Redesigning a minibinder against a Hydrogenophaga DUF1439 domain-containing protein

Target sequence: MTLPVLPRRRLAAASLTLLALAGCNALPTGPRQVNISEAQLLERIATRFPVKQRYLGLLETTLDQPRLRLRPEENRVGTLVNYLIALPLPGQSDIKGQLELSYGLRFEPSDTTLRLTQARVERLDVDGMNAAQAAQVKKVGGLLAEDLLNEAVVHRFKKEDLESLAGRGYRPGALRVVPGGLQLTLEPLPR

Starting binder: MNDKELFKKLVKEMSKETGDEKDADKYIKLFEKFSKNNGNEKLTFAVFLALFSAKKLLKVIFS

All structures and substitution effects described here are computed predictions, not measurements.

1. Problem: In binder helix 3, L51 contacts target L99, G141, L144 and A145, and K59 contacts target V154. Relative to the template (the best design so far, initially the starting binder), would L51->M/K59->Q be expected to raise or lower binding? Solution: Neither; binding is likely about the same, and only an improvement replaces the template. M51 trades target L99 for V121 and L149, while Q59 keeps its partner. Methionine probably fills the hydrophobic pocket much as leucine does.

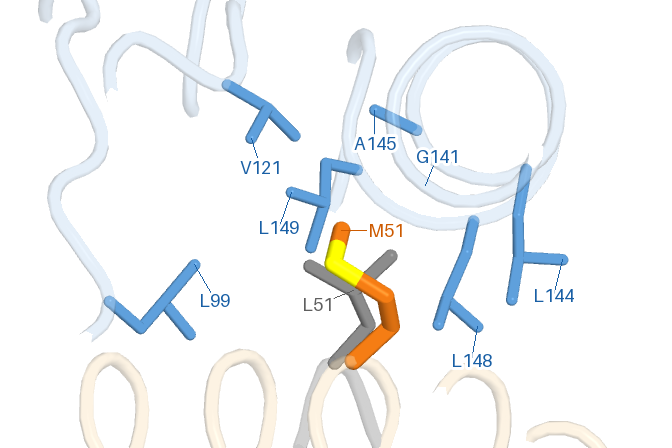
L51->M among target L99, V121, L144 and L149, with the old side chain gray, the new one orange and target residues blue. In every panel, a dashed line is a polar contact in that particular model; a bond that most other predictions lack is treated as absent in the text.

2. Problem: Near binder K59, F62 lies against target Y103, L105, L114 and V154, and its backbone hydrogen-bonds to target H155. In the model, does K59->I/F62->L tighten or loosen the complex? Solution: It loosens the modelled complex. Both new residues contact only target V154, suggesting that leucine cannot replace the aromatic ring's broad surface.

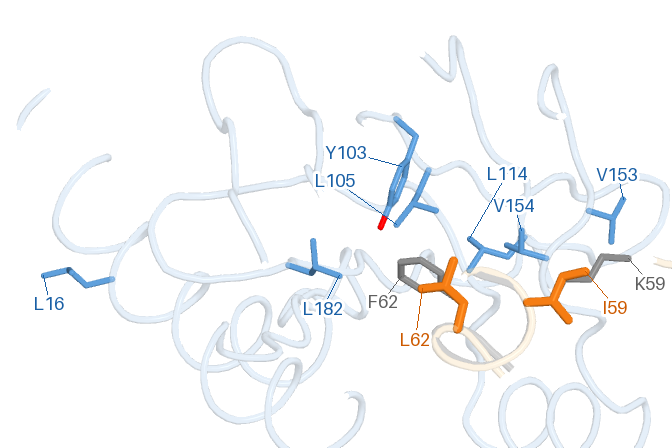
K59->I/F62->L with target Y103, L105, L114 and V154.

3. Problem: Binder L51 and F62 occupy pockets around target L99 and Y103, respectively. Does L51->S/F62->I strengthen predicted binding? Solution: No, predicted binding weakens. S51 retains only target L144, while I62 meets target L116, V153 and V154 but loses the ring's other partners. A small polar serine and a shorter, branched isoleucine may both leave hydrophobic space unfilled.

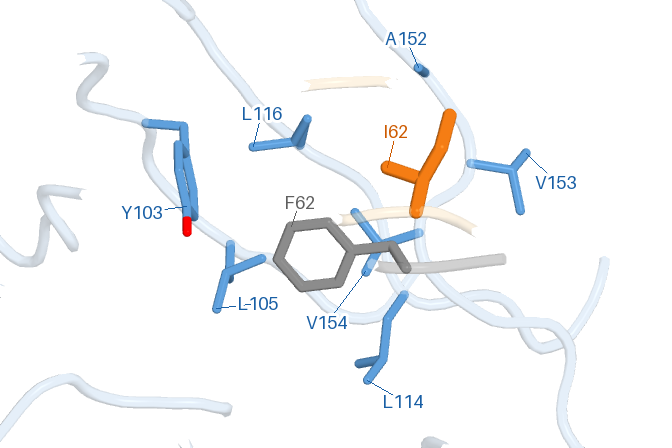
F62->I with target Y103, L116, V153 and V154.

4. Problem: Y27, in binder helix 2, hydrogen-bonds to target D147 and touches target L144 and L148, sharing L144 with binder L51. Is Y27->K/L51->A tolerated without loss of predicted affinity? Solution: No, predicted affinity falls sharply. K27 keeps both leucine contacts and forms a salt bridge with target D147, but A51 reaches only target L144. An underfilled pocket is a plausible cause, though losing the tyrosine ring may also matter.

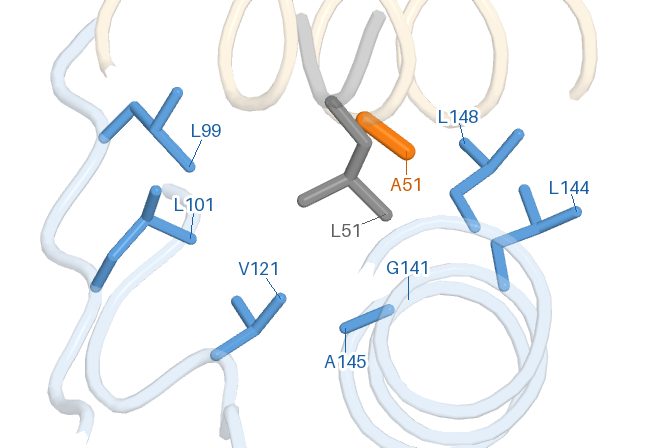
L51->A with target L99, G141, L144 and A145.

5. Problem: E17, in binder helix 1, rests on target Y55, and A50, in helix 3, on target Y83. Is E17->K/A50->S likely to harm binding? Solution: No, it is likely neutral. Both contacts persist, and K17 adds target Q53. Either long side chain can apparently lie against tyrosine, and serine is nearly as compact as alanine.

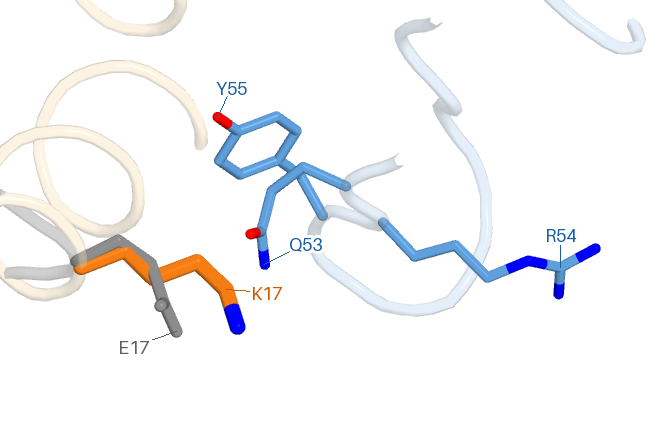
E17->K with target Q53, R54 and Y55.

6. Problem: In binder helix 3, L58 contacts target Y103 and L116, while V60 touches target R48 and bonds to it through the backbone. Does L58->F/V60->D reduce the binder's predicted hold? Solution: No, the predicted hold is about the same. F58 adds target L101 and V154, and D60 gains a salt bridge to target R156. However, binder F62 loses target Y103 and L114, perhaps cancelling those gains.

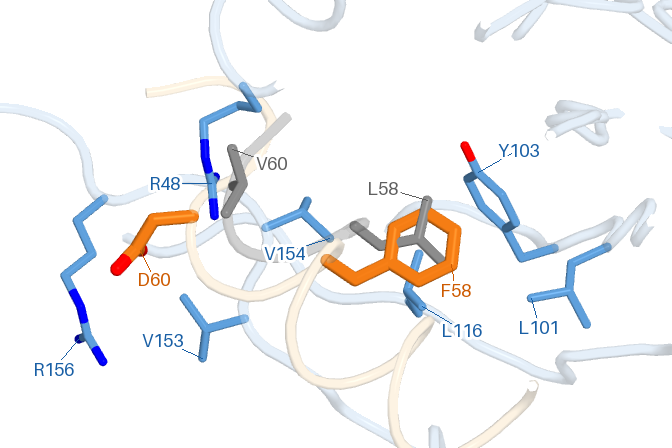
L58->F/V60->D with target R48, L101, Y103 and R156.

7. Problem: D20, in binder helix 2, grazes target L148. K55, in helix 3, lies along target L148 and L149 and hydrogen-bonds to the L148 backbone. Would D20->L/K55->V be expected to raise or lower binding? Solution: Lower it greatly, most likely. L20 settles against target L148, and V55 keeps both leucine contacts but cannot form the hydrogen bond. Losing that bond may be costly, although removing the aspartate could contribute.

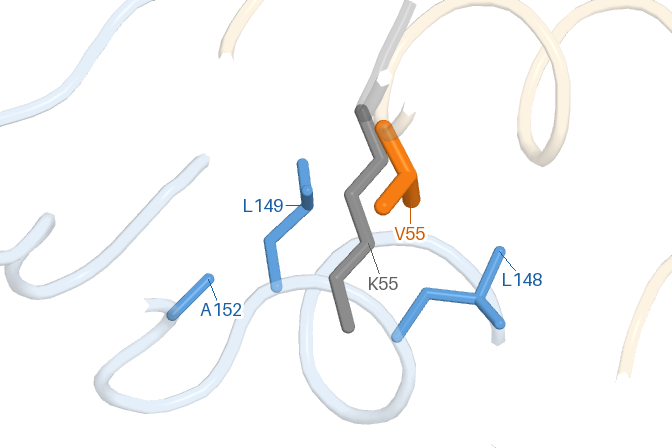
K55->V with target L148, L149 and A152.

8. Problem: D3, in binder helix 1, skims target Q92, while binder K59 contacts target V154. Does D3->R/K59->Y tighten or loosen the modelled complex? Solution: The modelled complex loosens. R3 has no lasting target contact, and Y59 stays on target V154. Neighbouring residues gain contacts, but binder F62 loses target L114, so a disturbed fit there is one possible reason.

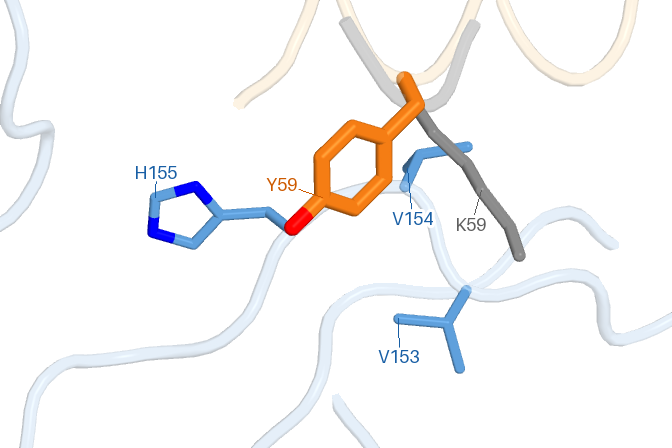
K59->Y with target V153, V154 and H155.

9. Problem: L10, in binder helix 1, meets target Y55, L56 and L59; F45, in helix 3, also meets target L59. Does L10->M/F45->W strengthen predicted binding? Solution: No, it is predicted to weaken binding. Both replacements keep the same partners, with mixed changes elsewhere, so the contacts offer no clear explanation.

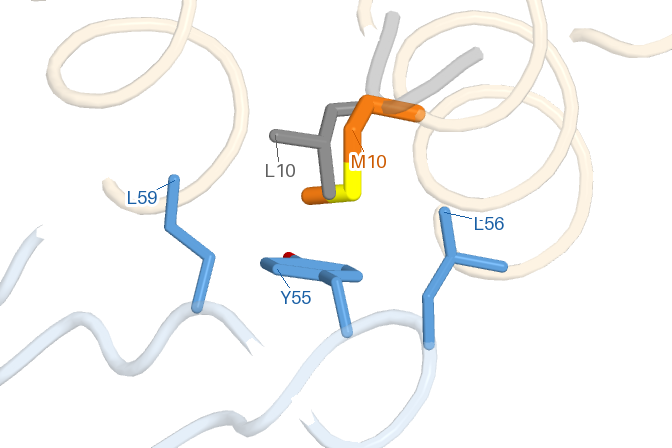
L10->M with target Y55, L56 and L59.

10. Problem: L30, in binder helix 2, scarcely reaches target D147, while binder V60 touches and hydrogen-bonds to target R48. Is L30->M/V60->T tolerated without loss of predicted affinity? Solution: Yes, predicted affinity even improves, and this variant becomes the template. M30 contacts target L144 and D147, while T60 stays against target R48 without the backbone bond. Methionine's reach may improve packing, and threonine may suit its polar neighbour, but their effects cannot be separated.

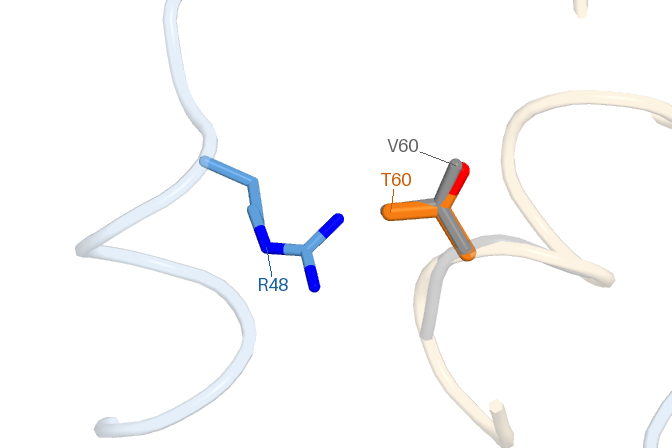
V60->T beside target R48.

11. Problem: Binder M30 now contacts target L144 and D147, and binder L58 contacts target T79, Y103 and L116. Is M30->L/L58->W likely to harm binding? Solution: Yes, it is likely very harmful. L30 makes no stable target contact. W58 reaches target L101 and V154 and hydrogen-bonds to target Y103, which binder F62 no longer touches. Tryptophan may crowd this pocket, compounding the loss of methionine's packing.

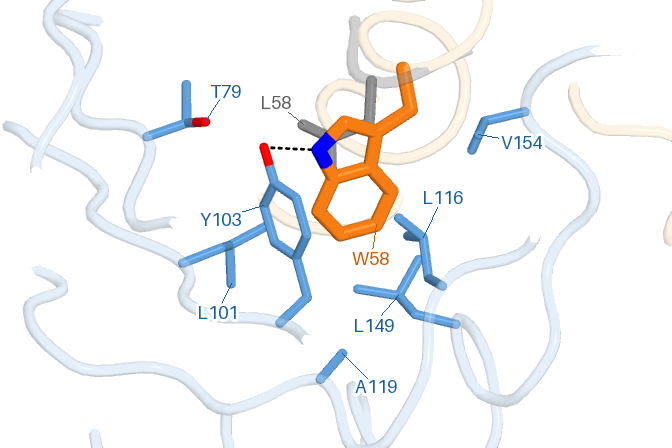
L58->W with target T79, L101, Y103, L116 and V154.

12. Problem: K9, in binder helix 1, rests on target L56, and A54, in helix 3, brushes target L99 and L101. Does K9->L/A54->G reduce the binder's predicted hold? Solution: No, the predicted hold becomes firmer, and this variant becomes the template. Both new residues touch those partners only lightly, but binder L57 gains target V81, and binder K59 hydrogen-bonds to the backbone of target V153. Glycine might let the helix settle differently, though neither substitution is tested alone.

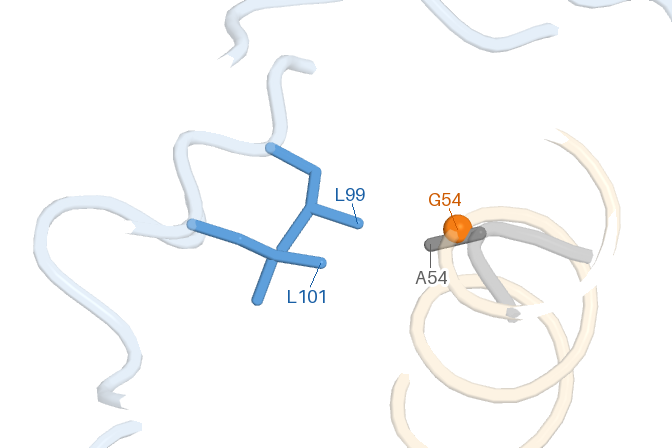
A54->G with target L99 and L101.

13. Problem: Binder E17 touches target Y55, and L43, early in binder helix 3, contacts target V126, Q133 and V137. Would E17->K/L43->F be expected to raise or lower binding? Solution: Lower it, most likely. K17 keeps its partner, while F43 exchanges target V137 for M129. Since E17->K belongs to a neutral pair in variant 5, the bulkier ring is the likelier cause.

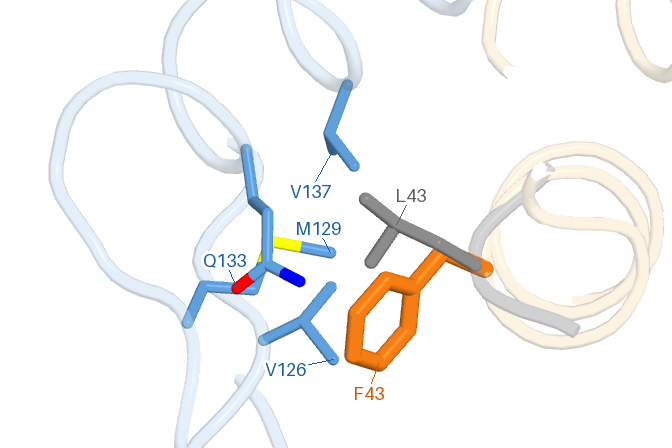
L43->F with target V126, M129, Q133 and V137.

14. Problem: Binder L43 sits against target V126, Q133 and V137, and binder L51 in the pocket around target L99. Does L43->F/L51->M tighten or loosen the modelled complex? Solution: It loosens the modelled complex. F43 gains target M129 but loses both valines, while M51 trades target L99 for L101 and L149. Methionine appears tolerated in variant 1, which again points to phenylalanine.

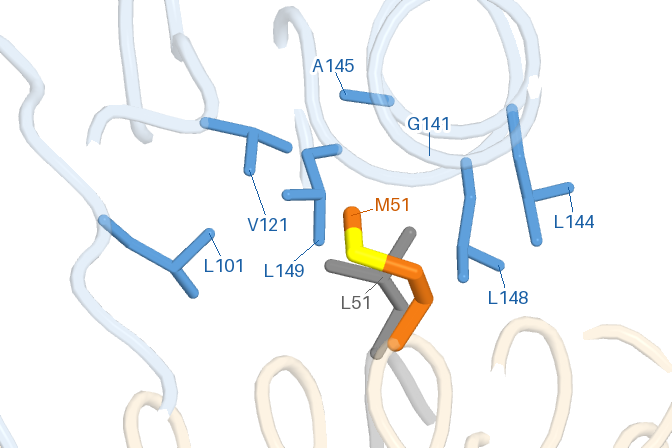
L51->M with target L101, V121, L144 and L149.

15. Problem: In binder helix 3, S53 touches target L63, and L43 the patch around target V137. Does L43->F/S53->L strengthen predicted binding? Solution: No, predicted binding gets weaker. F43 again swaps target V137 for M129. L53 adds target T61 and I85, but binder L49 loses target Y55 and T61. The ring probably fits poorly, and the added leucine may displace its neighbour.

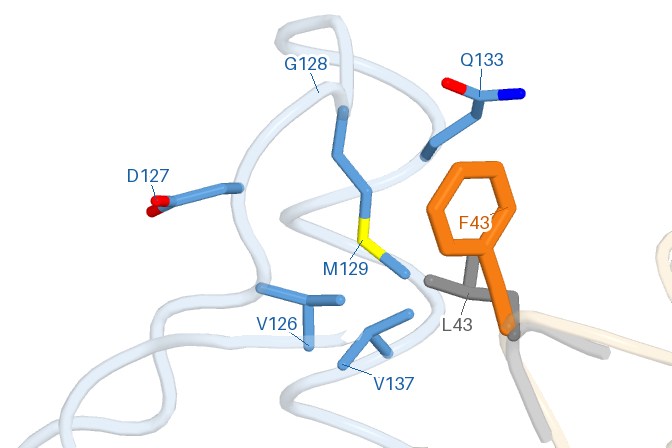
L43->F among target V126, G128, M129, Q133 and V137.

16. Problem: K56, in binder helix 3, grazes target Q53, and the backbone of the binder's terminal S63 hydrogen-bonds to target R44. Is K56->L/S63->N tolerated without loss of predicted affinity? Solution: Yes, predicted affinity is about unchanged, so the template stays. Binder L56 only skims target Q53 and Y55, while N63 bonds to target H155 instead. One peripheral hydrogen bond apparently replaces another.

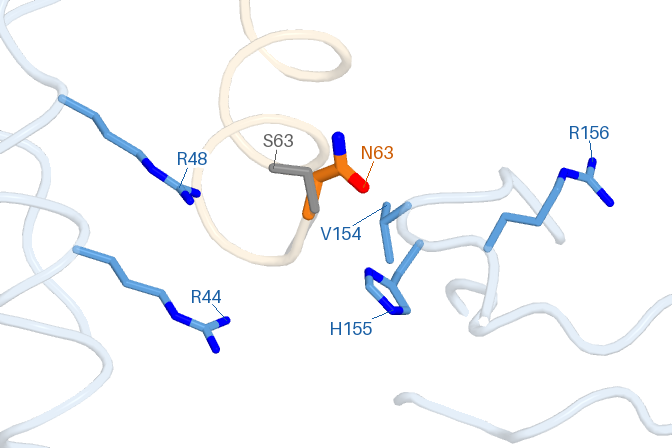
S63->N with target R44, R48 and H155.

The best design overall is variant 12, carrying K9->L/L30->M/A54->G/V60->T: MNDKELFKLLVKEMSKETGDEKDADKYIKMFEKFSKNNGNEKLTFAVFLALFSGKKLLKTIFS

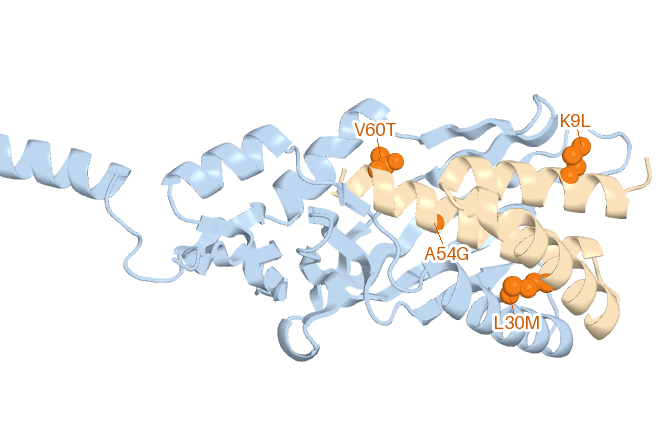
The final complex, with the target pale blue, the binder pale orange and side chains that differ from the start as orange spheres.

The predictions favor a largely hydrophobic helix 3 laid along the target's nonpolar surface. On the binder, they prefer leucine at 43 against target V126 and V137, leucine or methionine at 51 near target L144 and A145, and phenylalanine at 62 against target Y103, L105 and L114. They also favor keeping binder K55, whose aliphatic stem packs while its amine bonds to the target backbone. Binder L10 and Y27 add support from the other helices, and the improvements come as pairs: M30 with T60, and L9 with G54.

Because substitutions are always paired, single-position preferences remain inferences. With that caution, the predictions argue against small residues at binder position 51, aliphatic replacements at 62, valine at 55, phenylalanine at 43 and tryptophan at 58. They favor filling each pocket without dislodging a neighbouring side chain from its own.